The target was a halobacterial output domain-containing protein from Natrinema: MTGNDSSSTTNSRDDDSAGGFYTVHCDWNSTDSPSSAVVRAVADVTGRDVTAIQPLYEAIDPDALDRFLTHGKASARPRMLSFRFEHCDVTVDAEGRIDIKRLE

The starting binder was a nanobody (VHH) of 123 residues: QVQLQESGGGLVQAGGSLRLSCTTSGLTSSIGMLSWFRQAPGEEREFVGAIDTLFGRTDYADSVKGRFTISRDNAKNTFYLQMNSLKTEDTAVYYCAAFDVRNVVPDDIFSYWGQGTQVTVSS

Folding the sequences together gives this model.
Amino acid sequence: MTGNDSSSTTNSRDDDSAGGFYTVHCDWNSTDSPSSAVVRAVADVTGRDVTAIQPLYEAIDPDALDRFLTHGKASARPRMLSFRFEHCDVTVDAEGRIDIKRLE
Amino acid sequence: QVQLQESGGGLVQAGGSLRLSCTTSGLTSSIGMLSWFRQAPGEEREFVGAIDTLFGRTDYADSVKGRFTISRDNAKNTFYLQMNSLKTEDTAVYYCAAFDVRNVVPDDIFSYWGQGTQVTVSS
Repeated sequence: MTGNDSSSTTNSRDDDSAGGFYTVHCDWNSTDSPSSAVVRAVADVTGRDVTAIQPLYEAIDPDALDRFLTHGKASARPRMLSFRFEHCDVTVDAEGRIDIKRLE
Repeated sequence: QVQLQESGGGLVQAGGSLRLSCTTSGLTSSIGMLSWFRQAPGEEREFVGAIDTLFGRTDYADSVKGRFTISRDNAKNTFYLQMNSLKTEDTAVYYCAAFDVRNVVPDDIFSYWGQGTQVTVSS
């Protein structure tokens, strides 16, 4: 398995085999949206092709996720969202951070 | 049905501390975040802080960072707002709220709200 934990950018110390905890940093000003970044990050963490990943809308509306994190006034709401997707716990914030914990 | 009830409000002197509680019932797996808001008379409701239900990550409004802390006790179905170094500007009705990721409406991100508890900070 070539790149599973060798490219961790967050200095995570929790690379245990029981659940896995991963942090990915993205730039919402690039071509990535929060929704597309979540799908790609979960696919990478689980070692699956993005075409084998369940549709994100079964867990959360992708357009609502993208709007919540990239639009609107921060003083009116929190700047992060958390949800379960593909047997992972996921949180995504407006600064571009995605935290993923595998539940198996 | 998701229900939220605040308690612990009251009168406190500036510089003092107070802990609010939000007792929850009926939370489903689609509830991904629990939050505190506040509203002073004649003002719009203001975000105070949130804790996610999955990682325990917290987020706070700049006006309360370093003074307020959110924590959760799952065994008691309760989450808390610990308010330290209180200022007269913190006087408001405080509400807890829950966010359901499956029922997101573009203009309304929180589906469930408590009744509110008054906090008054005297100088």

The site centred on the target's strands, particularly M80 to R84, D89 to D93 and R97 to K101, along with F21. It also took in the loop from S75 to R79 and a partly helical stretch from A59 to F68. Residues are numbered sequentially along each chain, without an antibody numbering scheme.

All the structures and binding outcomes here were computed, and none was measured.

## Trial 1: Positions 57 and 101

The first trial changed R to S at position 57, in CDR2, and V to I at position 101, in CDR3. R57 had lain against target M80 and T91 and formed salt bridges with D93 and D99, while V101 had touched target I60 and F83. The sequence containing both changes was predicted to bind more loosely, so the starting design remained the running best.

S57 only grazed target M80, and binder F55 lost touch with target F21. I101 kept the valine's contacts and added a backbone hydrogen bond with target D61. The missing salt bridges were a plausible cost, though either change could have contributed.

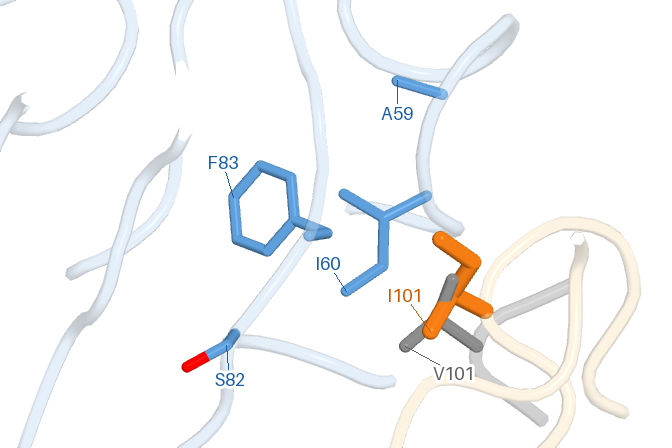
V to I at position 101, with the old side chain in gray, the new one in orange, and target A59, I60, S82 and F83 in blue. In every panel, a dashed line is a polar contact in that particular model; the discussion ignores those that don't recur across predictions.

## Trial 2: Position 107

Next came D to Y at position 107, a CDR3 residue that had no lasting contact with the target. Carrying this change, the binder was expected to attach about as firmly as before, and D107 stayed. The tyrosine found no partner either, which probably explained why swapping a charge for a ring mattered so little.

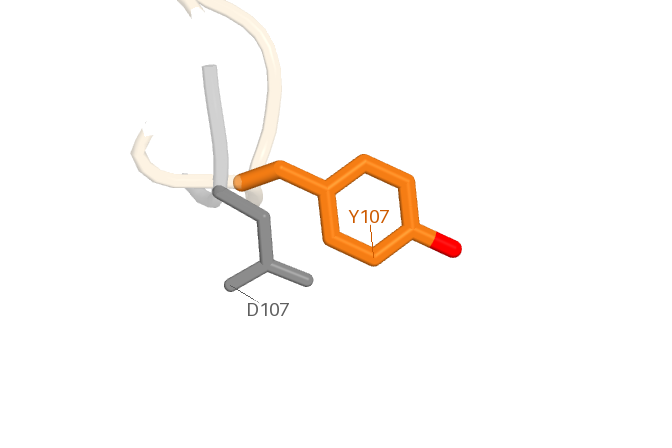
D to Y at position 107, with no target residue near enough to draw.

## Trial 3: Positions 55 and 110

This trial paired F to Y at position 55 with F to L at position 110. In CDR2, F55 had nestled among target F21, D89 to T91 and D99 to K101; in CDR3, F110 had rested on target P78. The variant was a weaker predicted binder than the running best and was dropped.

Y55 retained only target D89 and K101, and L110 no longer reached the target. Binder D59 lost its hydrogen bond to the backbone of target R79, although binder V101 gained target L81. The added hydroxyl may have fitted poorly in a snug site, and leucine may have been too short to replace a ring against proline, but the two effects were not separated.

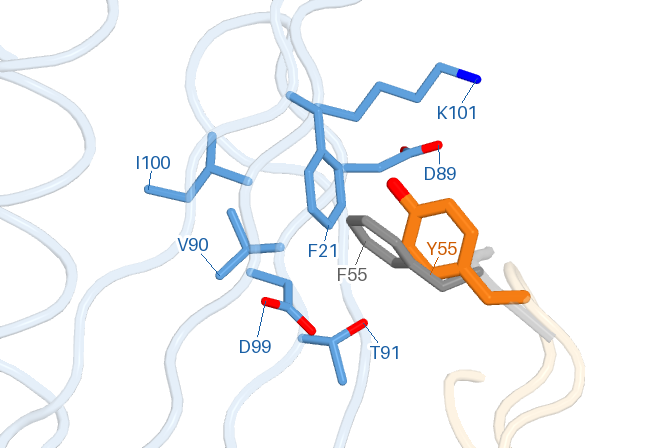
F to Y at position 55, with target F21, D89 to T91 and D99 to K101.

## Trial 4: Position 32

In CDR1, the change was G to S at position 32, where glycine had only brushed target S82. Engineered into the running best, it tightened predicted binding and was carried forward.

S32 sat against target S82 and hydrogen-bonded to its backbone. Glycine has no side chain, so the likely benefit was filling an unused space beside the strand.

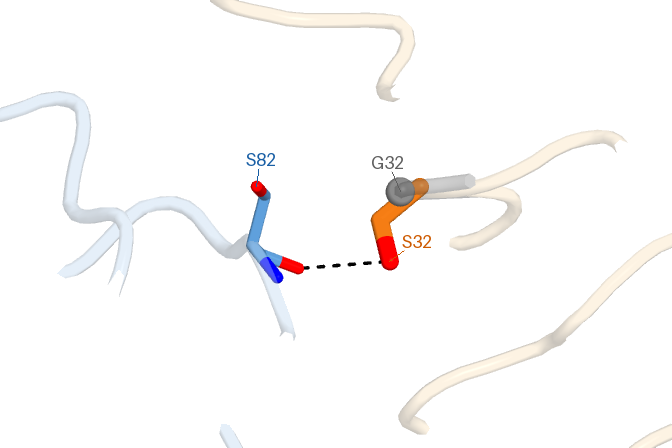
G to S at position 32, beside target S82.

## Trial 5: Positions 57 and 58

Two CDR2 neighbours changed together: R to W at position 57 and T to I at position 58. R57 had held its salt bridges to target D93 and D99, while T58 had skimmed target M80. With these changes the modelled complex weakened, and neither was kept.

W57 still covered target M80 and T91 but could not pair with the acids, and I58 made no lasting contact. Binder M33 and D59 also lost target M80, and binder F55 lost target I100. Bulk seemed a poor substitute for charge, although I58 may have shared the blame.

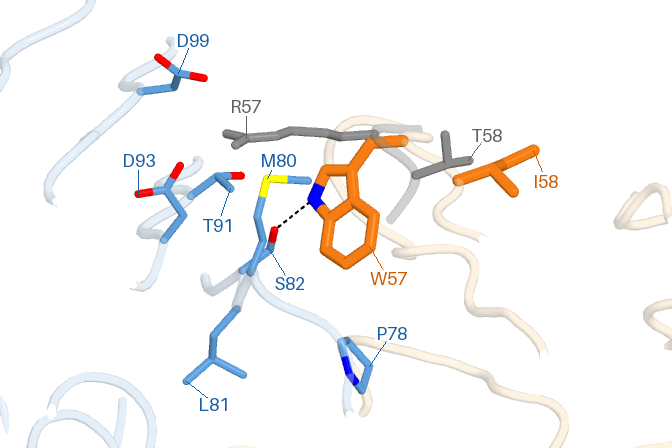
R to W at position 57 and T to I at position 58, with target residues including M80, T91, D93 and D99.

## Trial 6: Position 32

S to Y at position 32 replaced the serine that hydrogen-bonded to the backbone of target S82. The computed effect on binding was neutral, and S32 stayed.

Y32 gave up the hydrogen bond but lay along target S82, F83 and R84. Broader contact apparently made up for it, suggesting more than one way to use this position.

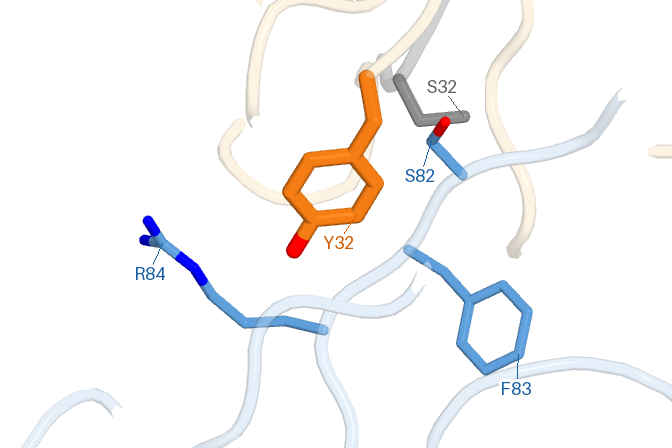
S to Y at position 32, with target S82, F83 and R84.

## Trial 7: Positions 32 and 99

Here S to R at position 32 came with F to W at position 99, in CDR3. The old residues had touched target S82 and L81, respectively. The resulting sequence was predicted to bind more loosely and was set aside.

R32 still touched target S82, but lost the hydrogen bond and brought a positive charge close to target R84. W99 reached target L81 and S82, and binder F47 gained a backbone hydrogen bond with target S75. Charge repulsion, crowding by the tryptophan, or both may have outweighed those additions.

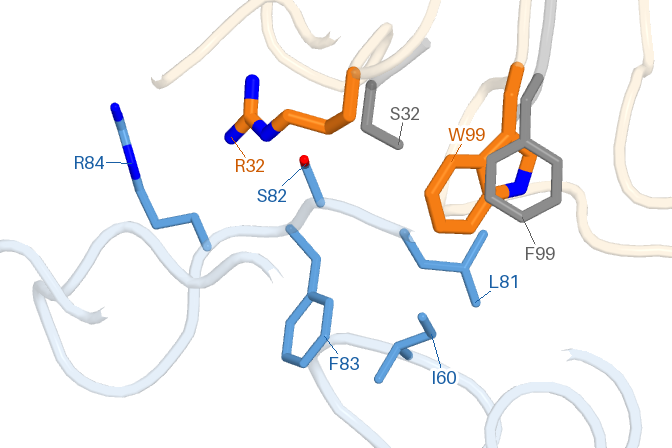
S to R at position 32 and F to W at position 99, with target I60 and L81 to R84.

## Trial 8: Position 99

F to L at position 99 exchanged the ring resting on target L81 for a smaller, branched side chain. Carrying it, the binder was expected to attach more firmly, and L99 joined S32 in the running best.

Leucine kept the contact with target L81, while binder M33 lost it. Farther along CDR3, P106 met target A64 and D107 formed a salt bridge with target R67. The smaller residue may have let the loop settle more comfortably, though no single new contact could be credited.

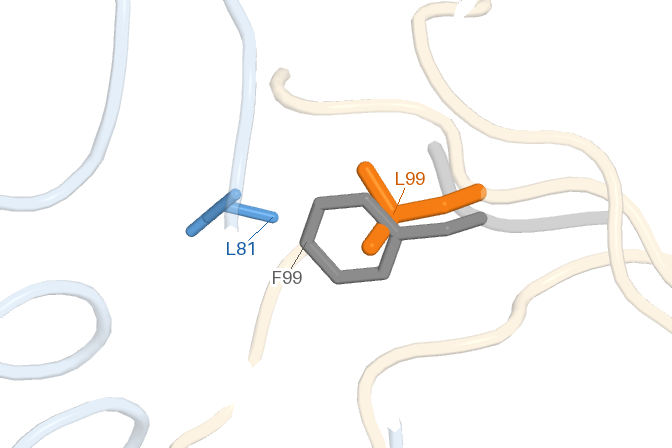
F to L at position 99, beside target L81.

## Trial 9: Position 104

V to P at position 104 altered a CDR3 residue that had touched target A64. In predicted binding, the variant was about level with the running best, which kept its valine.

P104 had no stable partner, binder P106 lost target A64 and R67, and the salt bridge from binder D107 to target R67 disappeared. These helix contacts therefore seemed to contribute little, which argued against their being the whole explanation for the gain with L99.

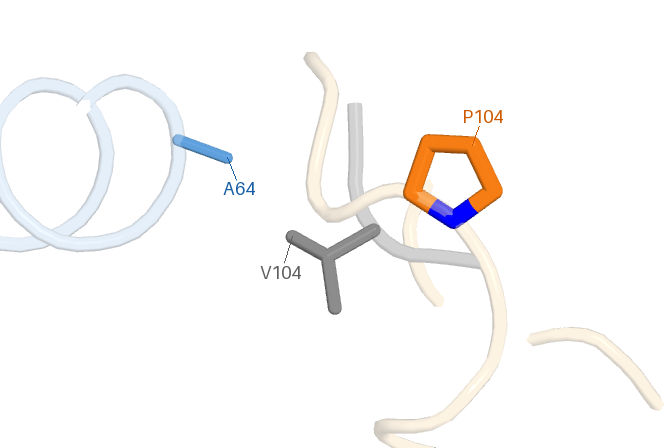
V to P at position 104, near target A64.

## Trial 10: Position 57

R to V at position 57 was made alone, replacing the arginine that lay across target M80 and T91 and paired with D93 and D99. The change loosened modelled binding, so R57 stayed.

Valine touched only target M80. Serine, tryptophan and valine had all removed the salt bridges, and this isolated change supported the inference that the acidic patch favored a long, positive side chain, even with target R97 nearby.

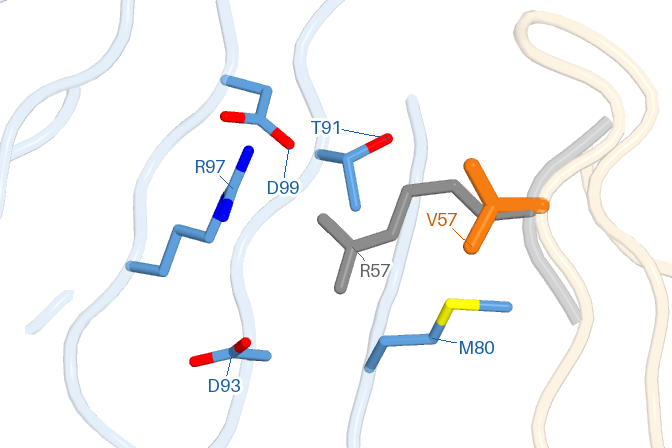
R to V at position 57, with target M80, T91, D93, R97 and D99.

## Trial 11: Position 52

In CDR2, D to Q at position 52 replaced an aspartate that touched and hydrogen-bonded to target S82. Owing to this change, the predicted complex weakened greatly, and D52 was retained.

Q52 kept a hydrogen bond to target S82 and added contact with target M80, which binder M33 lost. The contacts did not explain so large a drop. Aspartate's shorter reach or its charge may have mattered to the shape of the loop.

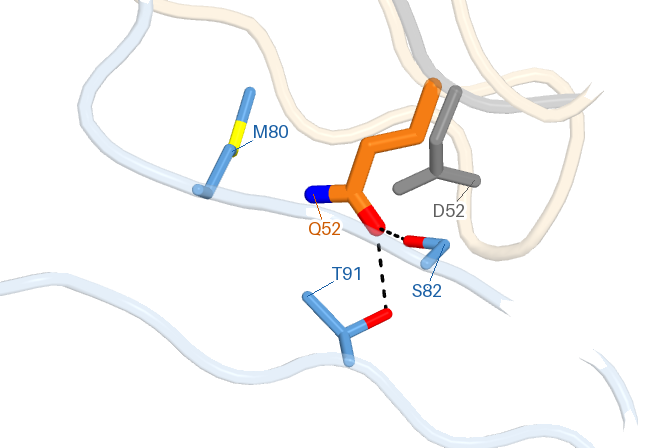
D to Q at position 52, with target M80, S82 and T91.

## Trial 12: Positions 54 and 101

This trial combined L to F at position 54, in CDR2, with V to S at position 101. L54 had touched target S82, F83 and D89, and V101 had touched target I60 and F83. The computed verdict was favorable, and both changes entered the running best.

F54 kept the leucine's contacts and extended to target R84, while S101 touched only target F83. Binder D52 moved its hydrogen bond from target S82 to T91. Binder M33 regained target L81, binder R57 leaned on target R97, and binder V104 left target A64. The wider ring, the smaller residue at 101, or both could have improved the fit.

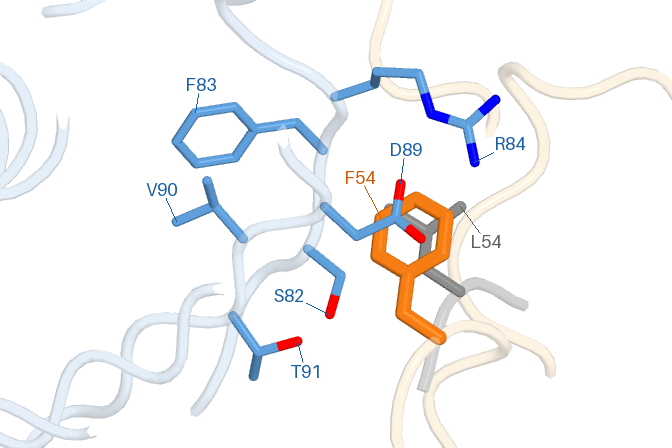
L to F at position 54, with target S82 to R84 and D89 to T91.

## Trial 13: Position 101

S to I at position 101 enlarged the residue beside target F83. The sequence containing it was predicted to bind more loosely, so the serine stayed.

I101 touched target I60 as well as F83, yet the extra contact did not help. Perhaps the position suited a small or polar side chain better than a bulky hydrophobic one, though the contacts alone did not show why.

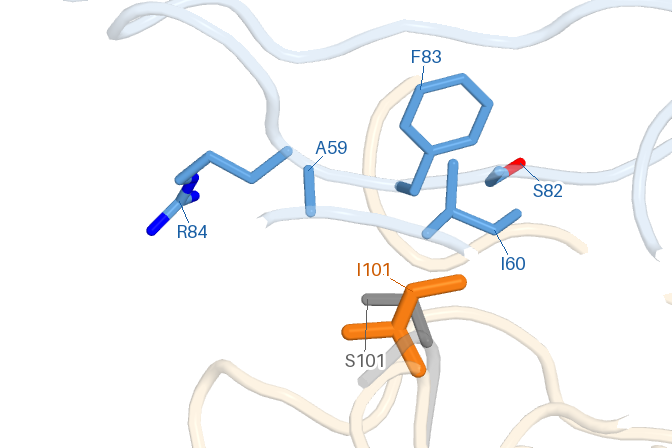
S to I at position 101, with target A59, I60 and S82 to R84.

## Trial 14: Position 111

S to D at position 111 added a negative charge at a CDR3 position that had not engaged the target. The binder was expected to attach with roughly equal firmness, and the change was not kept. Aspartate also stayed clear of the target, presumably leaving its charge little to act on.

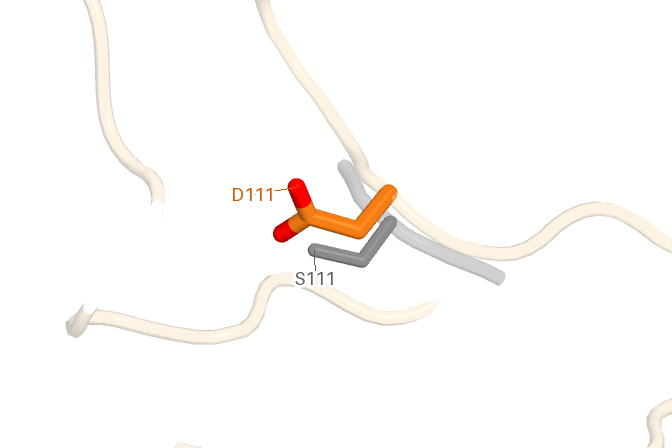
S to D at position 111, with no target residue within drawing distance.

## Trial 15: Position 29

In CDR1, S to W at position 29 replaced a serine that just grazed target R84. The variant was essentially no different from the running best in predicted binding, and S29 remained.

W29 lay against target R84, but binder F54 lost its own contact with that residue. One ring may simply have taken over from the other.

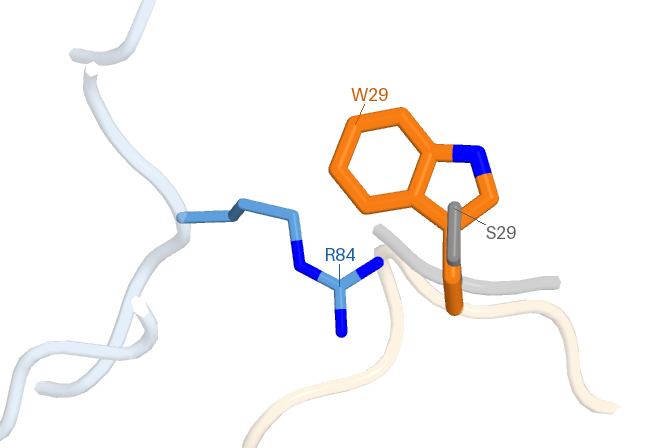
S to W at position 29, beside target R84.

## Trial 16: Position 54

F to Y at position 54 added a hydroxyl to the ring covering target S82, F83, R84 and D89. Built into the running best, it roughly preserved modelled binding, and F54 stayed.

Y54 lost target R84 but held the rest. Either aromatic ring seemed to serve, and the R84 contact looked dispensable.

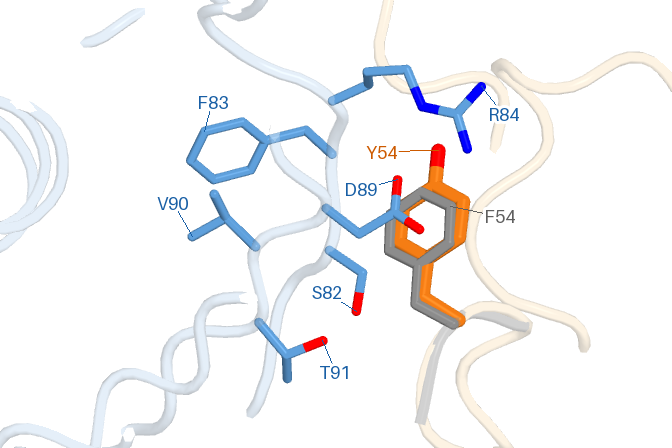
F to Y at position 54, with target S82 to R84 and D89 to T91.

## Trial 17: Positions 101 and 110

S to L at position 101 was paired with F to E at position 110. S101 had touched target F83, and F110 had rested on target P78. With both changes, the computed complex weakened sharply, and neither was kept.

L101 reached target I60, L81 and F83, while E110 made no lasting contact. Binder V104 gained target A64 and F68, and binder P106 lost target A64. Glutamate was probably a poor replacement for a ring against proline, and leucine may have repeated the trouble seen with isoleucine at 101. Their shares of the loss were unknown.

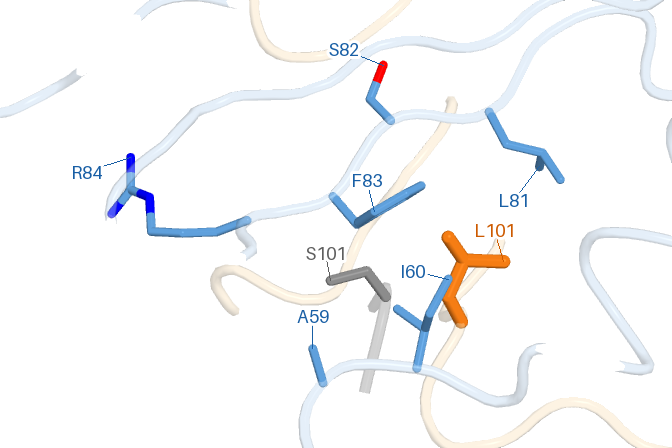
S to L at position 101, with target A59, I60 and L81 to R84.

## What the predictions favored

The best design overall was: QVQLQESGGGLVQAGGSLRLSCTTSGLTSSISMLSWFRQAPGEEREFVGAIDTFFGRTDYADSVKGRFTISRDNAKNTFYLQMNSLKTEDTAVYYCAALDSRNVVPDDIFSYWGQGTQVTVSS

It carried G to S at position 32, L to F at position 54, F to L at position 99 and V to S at position 101. It was predicted to bind far better than the starting nanobody, and its interface was modelled with confidence.

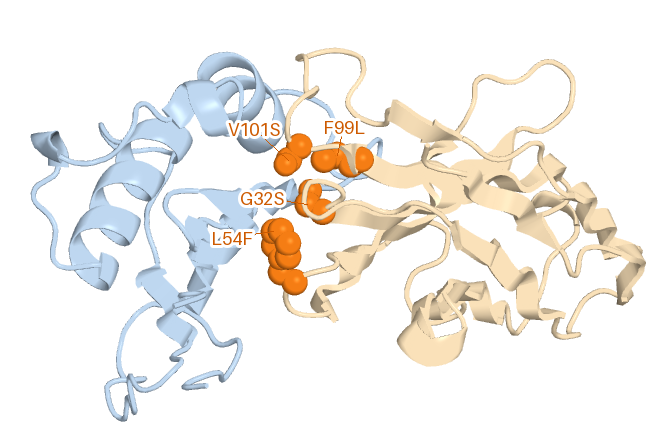
The final complex, with the target in pale blue, the binder in pale orange, and side chains that differ from the start as orange spheres.

The predictions favored a binder whose CDR2 covered the target's strands. That meant a long, positive R57 for target D93 and D99, a short, acidic D52 near target S82 and T91, and either F or Y at position 54. Binder F55 made broad contact across the strands, much of which was lost in the paired trial that included tyrosine. In CDR1, serine or tyrosine at position 32 filled the space beside target S82.

In CDR3, the models preferred modest side chains: leucine at 99 against target L81, and serine at 101 against target F83. Binder M33, F47, A50 and F110 formed a nonpolar surface around target P78. The changes tried at binder positions 29, 104, 107 and 111 made little predicted difference.

The clearest things to avoid were glutamine at 52, losing the arginine at 57, and a bulky hydrophobic residue at 101. Paired changes also cautioned, with less certainty, against replacing F55 or F110, enlarging position 99, or placing a positive charge at position 32 beside target R84.